# Shaping a nanobody against a Lachnospiraceae bacteriocin

The target is a bacteriocin from a Lachnospiraceae bacterium: MSEEKKVLNNEELASANGGYGEGSGFYMTVGNCNGSYLALRPQPLWDQYNEIARLYPGYQVFTYGAMQNGTGLNGTPCTYRYVNFNGIWGWANASFLY

The starting nanobody is: QVQLVESGGGLVQAGASLRLSCAASGSSLSLSTFSMGWYRQAPGKQRELVAAISSIRDDTNYADSVKGRFTISRDRAKNMVYLQMNSLKPEDTAVYYCNFNIEGGDHTSQSWGQGTQVTVSS

In silico complex, binder last:
């Protein structure tokens, strides 16, 4: 049995959230970011040094539906969605995806 | 250019309550669309975050020193953000500021208003 700290691949993440376990997924659009961008992060955690991509309004991202609760800006609770942009997988604040 | 205007401060006795208000001035800026924070600065000290509310879900976070006593909220219809301060203590004495934050990257507001003075006597 895997340890509970195992990093899940995209298919395992989709299956764990009960969404789309067959490799199907859907696109979402990055919404208004108040003149800024939506950061893609390696963990569901806001950190000014953990950004791995910048997602500008109107960008399309792909997801199998996985979401995870984490910590946002100023320490507020934040729900993240696991998405792909240009081959890069990461966590983005789900409040800015539509 | 957006200006944020704080109000509601005053001189009160320990144990009293105050409600601070934050309004946008000079534009039709919607405060309900930003992550908002209340900050305070006492003489000779650094400005510190007191309470925060997230941009869409209104999730909150508080400094340990004010948890259970202060409540941040917003009224989207009035385009206002509030800080309800109960059970005030002398150590809460400071100038209080509101400001907004942008959730992407390193972007934060650089603009500070005049603030509103809160003085709590023992």
């Amino acid at each position: 049995m895997s340890e509970e700290k195992k990093v899940l691949n995209n298919e395992e993440l989709a299956s764990a959230n009960g969404g789309y376990g067959e490799g199907s997924g859907f696109y979402m659009t990055v919404g208004n970011c108040n003149g800024s961008y939506l950061a893609l992060r390696p963990q569901p955690l806001w950190d000014q040094y953990n950004e791995i991509a910048r997602l500008y309004p109107g960008y399309q991202v792909f997801t199998y539906g996985a979401m995870q609760n984490g910590t946002g800006l100023n320490g507020t609770p934040c729900t993240y969605r696991y998405v792909n942009f240009n081959g890069i997988w990461g966590w983005a604040n789900a409040s800015f995806l539509y | 250019q957006v200006q944020l205007v704080e109000s509601g401060g005053g001189l009160v006795q320990a144990g009293a309550s105050l409600r601070l208000s934050c309004a946008a001035s000079g534009s039709s800026l919607s405060l309900s669309t930003f992550s908002m924070g209340w900050y305070r600065q006492a003489p000779g000290k650094q400005r510190e975050l007191v309470a925060a509310i997230s941009s869409i879900r209104d999730d909150t976070n508080y400094a340990d020193s004010v948890k259970g006593r202060f409540t941040i909220s917003r009224d989207r219809a009035k385009n206002m953000v509030y800080l309800q301060m109960n059970s005030l203590k002398p150590e809460d004495t400071a100038v209080y500021y509101c400001n907004f934050n942008i959730e992407g990257g390193d972007h934060t507001s650089q603009s500070w208003g005049q603030g509103t003075q809160v003085t709590v006597s023992s």

The site has three parts. The target's N34 meets CDR1, its stretch from L73 to P77 mainly meets CDR2, and a surface including Y37, W46 and E51 receives CDR3. Numbering is sequential along each chain and follows no antibody scheme. Labels such as Y37 always mean target residues, while nanobody residues go by position.

All structures and binding outcomes here are computational estimates, and none has been measured. Each candidate is built from, and compared with, the best design so far, called the incumbent.

## The CDR loops across the site

The first candidate changes F to M at position 34, G to F at position 104 and G to M at position 105. The original phenylalanine rests on the target's N34, position 104 grazes S36, Y37 and E51, and the backbone at position 105 hydrogen bonds to Y37 and E51. The result is a large predicted loss, with no reliable pose. CDR3 may lack room for two big side chains, though the mutations cannot be separated.

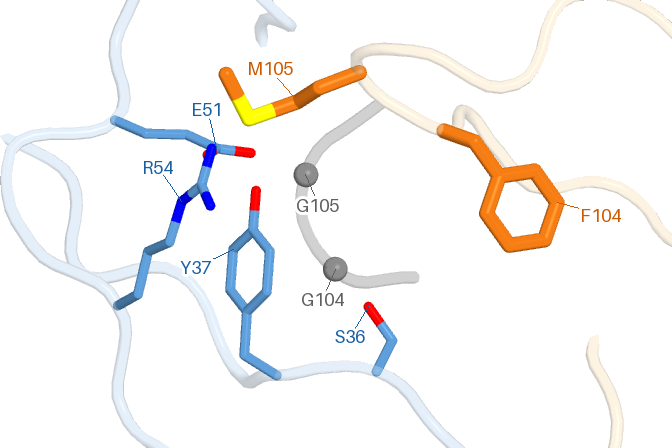
G to F at position 104 and G to M at position 105, overlaid on the incumbent's pose, with old residues gray, new ones orange and target S36, Y37, E51 and R54 blue. Only one of the repeated predictions is pictured each time, with dashes for its possible hydrogen bonds; the description keeps to bonds found in a majority of the models.

Next come F to L at position 34, against N34, and E to V at position 103. The glutamate hydrogen bonds to N93, touches F96 and bonds to W46 through its backbone. Predicted affinity is far lower. No dependable complex emerges, but valine could not make a glutamate's side-chain hydrogen bonds.

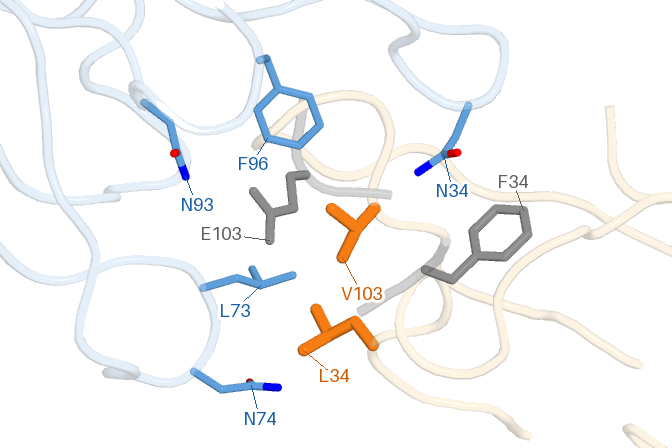
E to V at position 103 and F to L at position 34, with target N34, N93 and F96.

Another candidate combines S to A at position 35, I to P at position 102 and G to F at position 104. The isoleucine lies against S36, while the other two only brush the target. It underperforms in silico, and its placement is uncertain. Adding proline and removing glycine might restrict CDR3's shape.

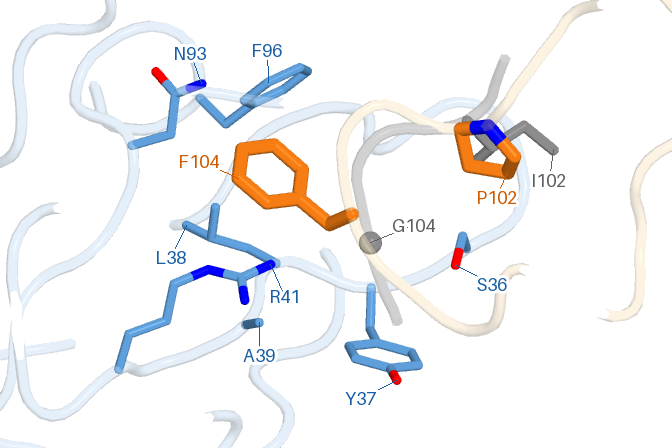
G to F at position 104 and I to P at position 102, with target S36, Y37 and L38.

D to K at position 59 alters a contact with P77, alongside E to D at position 103, the partner of N93, and G to F at position 104, near Y37. Together they are predicted to weaken binding greatly. Without a trustworthy pose, the cause stays open.

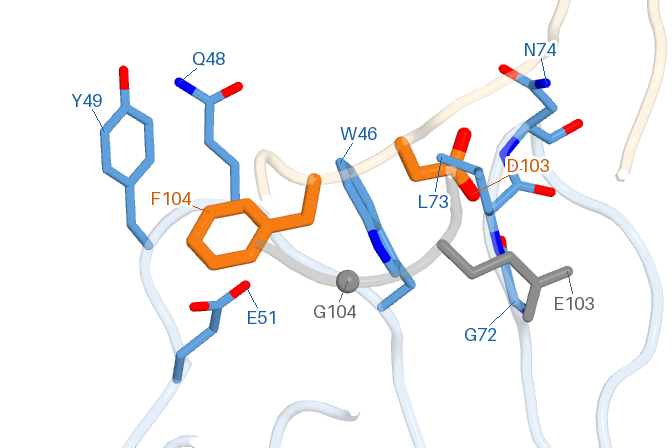
E to D at position 103 and G to F at position 104, overlaid on the incumbent's pose, with target W46, Q48 and Y49.

In CDR2, S to G at position 55 accompanies N to Q at position 61. The serine scarcely reaches F96, whereas the asparagine bonds to the backbone of N74 and lies over G75 and T76. The pair is predicted to be strongly deleterious and finds no convincing fit. Glutamine may be too long for that backbone bond.

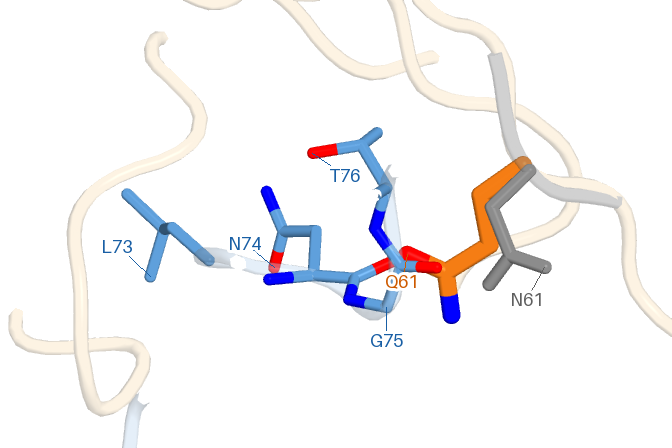
N to Q at position 61, overlaid on the incumbent's pose, with target N74, G75 and T76.

## Around target W46, L73 and Y37

The next candidate carries F to G at position 34, N to V at position 101 and H to P at position 107. The phenylalanine contacts N34, the asparagine touches L73 and bonds to N74, and the histidine has no lasting partner. This brings a predicted gain, and all three mutations enter the incumbent.

Valine now sits against W46 and L73, a plausible hydrophobic match, while the glycine only skims the target and the proline makes no steady contact. Positions 35 and 39 gain hydrogen bonds to N74, and the backbone at position 30 gains one to N34. Contacts from position 49 to N74, 56 to S95 and 57 to T79 drop away. Removing the ring may let CDR1 settle differently, but no single mutation can take the credit.

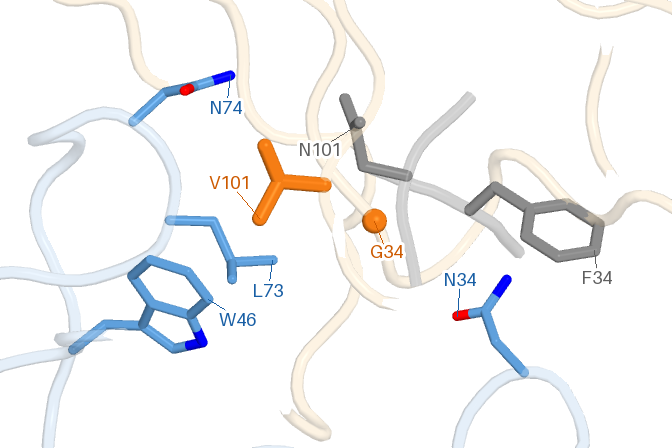
N to V at position 101 and F to G at position 34, with target N34, W46, L73 and N74.

S to G at position 30 is then paired with D to F at position 106. The serine's backbone bonds to N34, and the aspartate leans on Y37 and bonds to it through the backbone. Predicted affinity is higher, so both are kept. The backbone bonds survive, the new ring meets Y37 and R54, and position 109 gains a hydrogen bond to Q48. An aromatic group probably suits this surface better than an acid, which in the starting design lies near the like charge of E51.

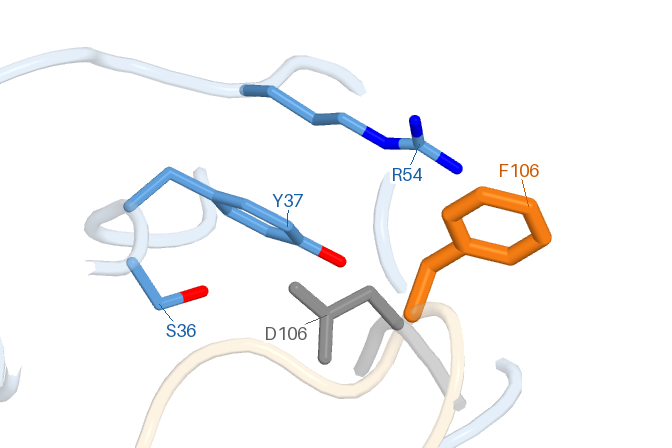
D to F at position 106, with target S36, Y37 and R54.

S to G at position 109 removes a side chain that touches W46 and hydrogen bonds to Q48. The candidate outperforms in silico and becomes the incumbent. Glycine has no stable contact itself, but the ring at position 106 leaves R54 and gains Q48 and Y49. Extra room or flexibility may allow that shift.

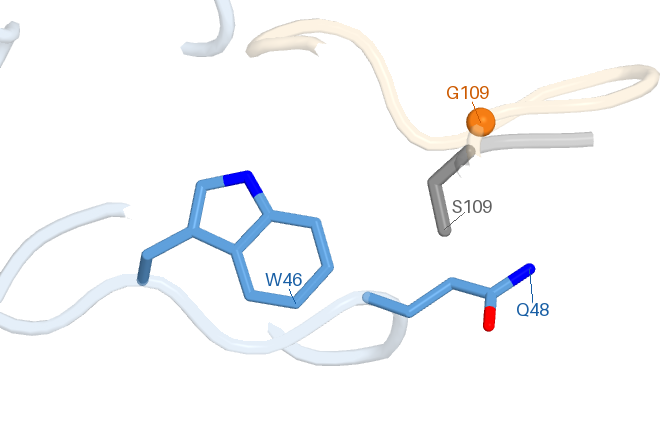
S to G at position 109, with target W46 and Q48.

## CDR1 and the middle of CDR3

G to N at position 34 comes with G to Y at position 104. The first glycine skims N34 and L73, and the second shares a backbone-to-backbone hydrogen bond with Y37. A large predicted loss follows. Tyrosine contacts S36, Y37, L38 and F96, yet positions 30 and 33 lose their bonds to the target's N34. The added bulk seems to displace CDR1, so new packing need not mean a better fit.

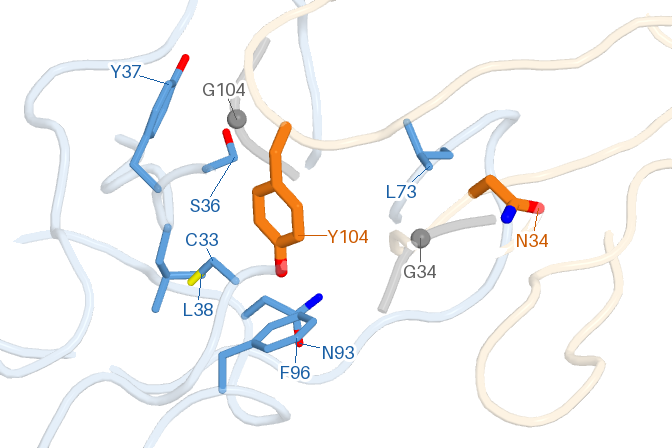
G to Y at position 104 and G to N at position 34, with target S36, Y37, L38, L73 and F96.

G to T at position 34, near L73, is tried with E to Y at position 103. By now the glutamate forms a salt bridge with R41, bonds to the backbone of A39 and touches L38 and F96. The candidate underperforms badly in silico and cannot be placed with confidence. Losing the charge pair is one likely contributor.

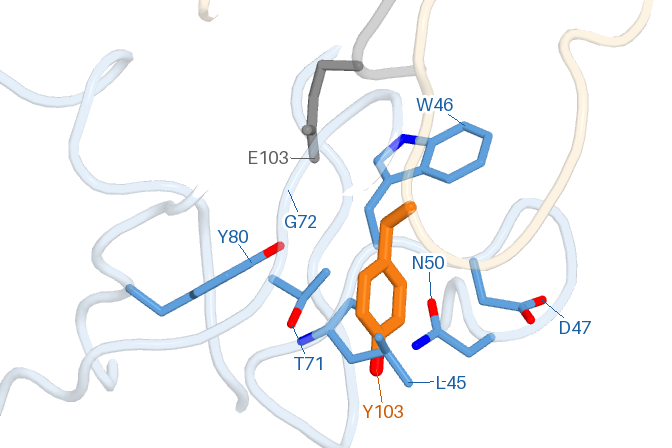
E to Y at position 103, overlaid on the incumbent's pose, with target L45, W46 and D47.

T to S at position 33 trims a residue that bonds to N34 and rests on F96. The mutation is predicted to be neutral, and the incumbent keeps threonine. Serine makes both contacts, suggesting that the methyl group adds little.

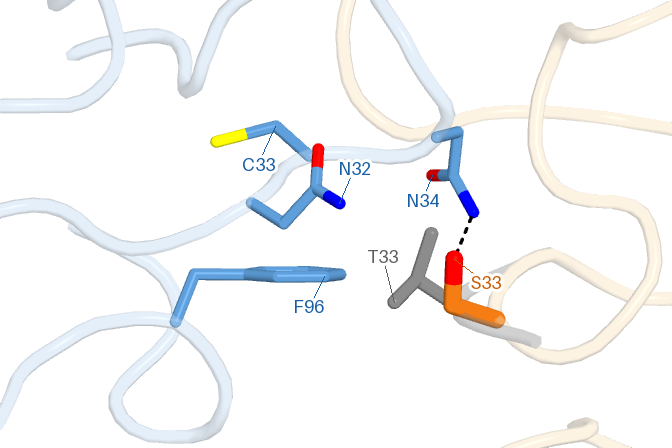
T to S at position 33, with target N34 and F96.

Three mutations follow: G to E at position 34, S to L at position 35 and D to Y at position 59. The glycine lies near L73, the serine touches L73 and bonds to N74, and the aspartate meets P77. Predicted affinity is much lower, with no settled pose. All three add bulk, and leucine lacks serine's hydroxyl; either effect could matter.

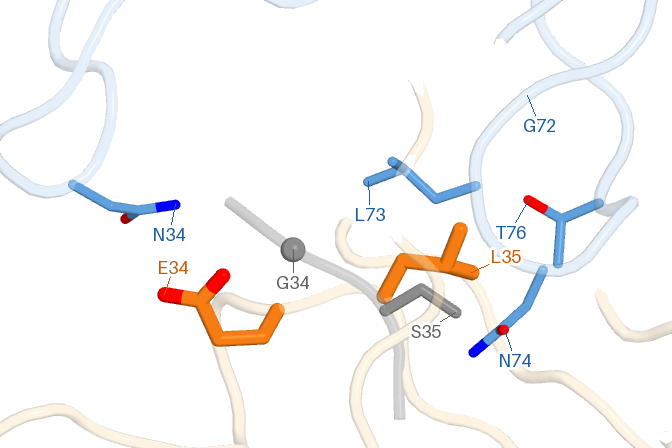
S to L at position 35 and G to E at position 34, overlaid on the incumbent's pose, with target N34, L73 and N74.

## The surfaces around target Y37 and N74

F to D at position 106 restores the original acid where the ring contacts Q48, Y49 and E51. This is predicted to weaken binding sharply. The backbone bond to Y37 remains, but the packing disappears, as does the bond from position 105 to Q48. The ring probably steadies this turn, and E51 may also repel aspartate.

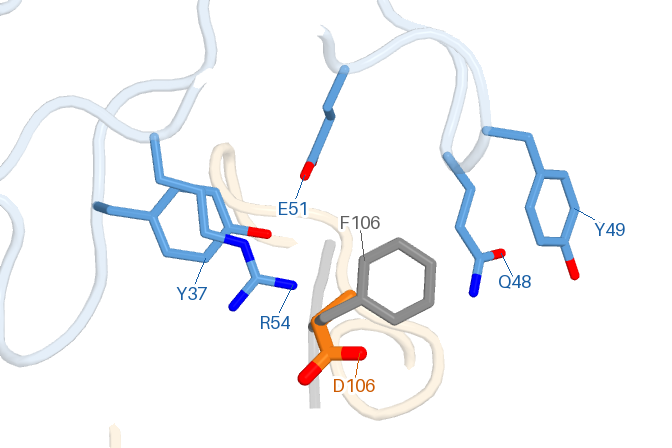
F to D at position 106, with target Y37, Q48, Y49 and E51.

G to L at position 37 enlarges a residue that hardly reaches N74. The predicted loss is large. The nanobody adopts a different pose, with leucine just brushing the target's G35, perhaps because the previous arrangement has no space for it.

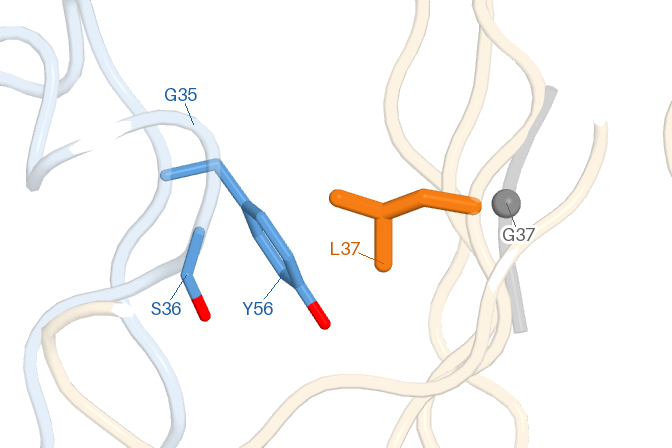
G to L at position 37, with the incumbent overlaid on the new pose near target G35, S36 and Y56.

L to H at position 29, G to R at position 34 and I to F at position 102 replace residues that each lightly touch N34 and other parts of the site. The combination is predicted to be highly deleterious. Crowding is possible, but there is no reliable structure to show it.

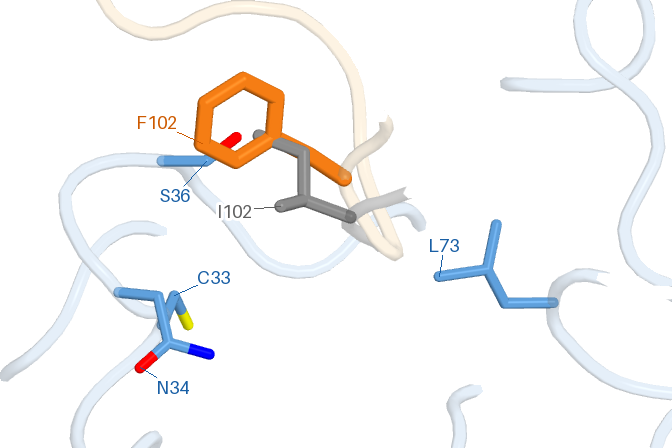
I to F at position 102, with target C33, N34, S36 and L73.

G to P at position 105 alters a backbone that hydrogen bonds to Y37, Q48 and E51. Predicted affinity falls steeply. Proline merely rests on Y37, and position 101 loses W46 while position 103 loses A39. With no amide hydrogen and a constrained backbone, proline probably distorts the loop.

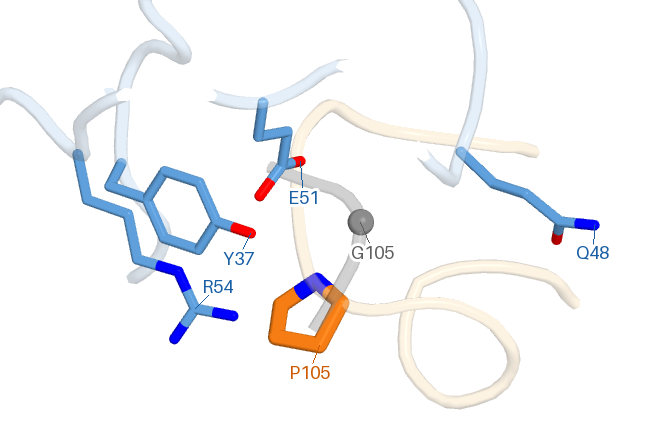
G to P at position 105, with target Y37, Q48 and E51.

V to Y at position 101 changes the residue nestled among W46, L73 and N74. The candidate greatly underperforms in silico and yields no credible pose. The space likely accommodates valine, or the earlier asparagine, more easily than a large ring.

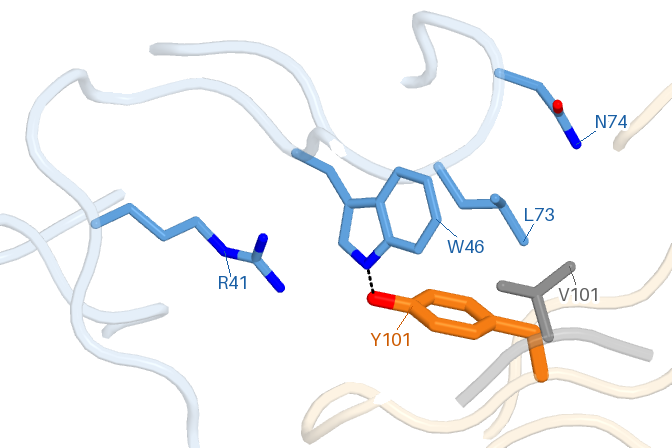
V to Y at position 101, with target R41, W46, L73 and N74.

F to L at position 106 puts an aliphatic group in place of the ring against Q48, Y49 and E51. This gives a large predicted loss. Leucine keeps the backbone bond but packs only against Y37, and position 105 again loses Q48. Since neither leucine nor aspartate substitutes, the ring's breadth seems to matter beyond its lack of charge.

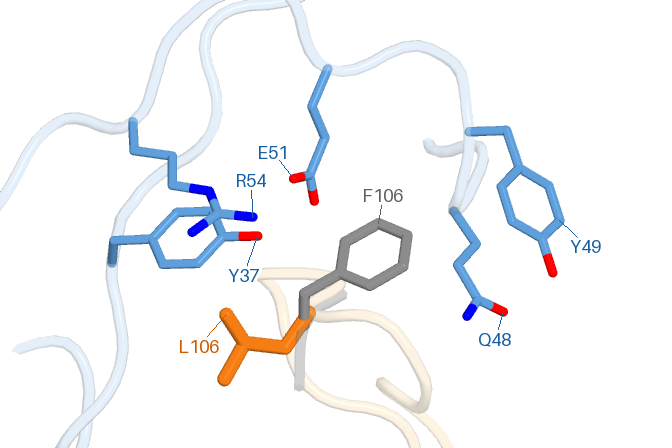
F to L at position 106, with target Y37, Q48, Y49 and E51.

G to R at position 30, G to K at position 34 and N to T at position 99 arrive together. The original residues respectively bond to N34 through the backbone, skim N34 and L73, and bond to N74. The set is predicted to weaken binding severely, leaving the pose unresolved. Crowding in CDR1 or loss of the N74 bond could be responsible.

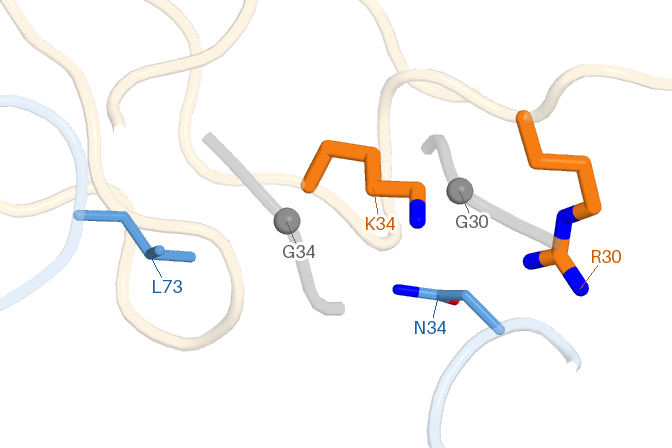
G to K at position 34 and G to R at position 30, overlaid on the incumbent's pose, with target N34 and L73.

## The whole interface

The best design carries glycine at positions 30, 34 and 109, valine at 101, phenylalanine at 106 and proline at 107. Its interface is confidently modelled, and it far outperforms the start in silico.

Its sequence is: QVQLVESGGGLVQAGASLRLSCAASGSSLGLSTGSMGWYRQAPGKQRELVAAISSIRDDTNYADSVKGRFTISRDRAKNMVYLQMNSLKPEDTAVYYCNFVIEGGFPTGQSWGQGTQVTVSS

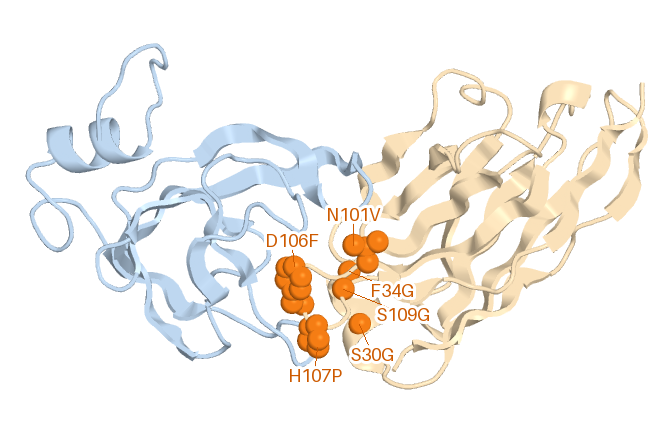
The final complex, with the target pale blue, the nanobody pale orange and side chains that differ from the start as orange spheres.

The predictions favor a CDR3 with compact valine at position 101 against W46 and L73, glycines at 104 and 105 offering backbone bonds to Y37, and phenylalanine at 106 against Q48, Y49 and E51, helped by glycine at 109. Glutamate at position 103, facing R41, and glycine at 34 also appear favored, although neither is tested alone. Elsewhere, the target's N74 takes hydrogen bonds from polar side chains at positions 35, 39, 61 and 99, and its N34 accepts either threonine or serine at position 33.

The predictions argue most directly against bulk at positions 37 and 101, proline at 105 and loss of the ring at 106. Larger residues at positions 34 and 104 also look unfavorable, on the weaker evidence of combined mutations.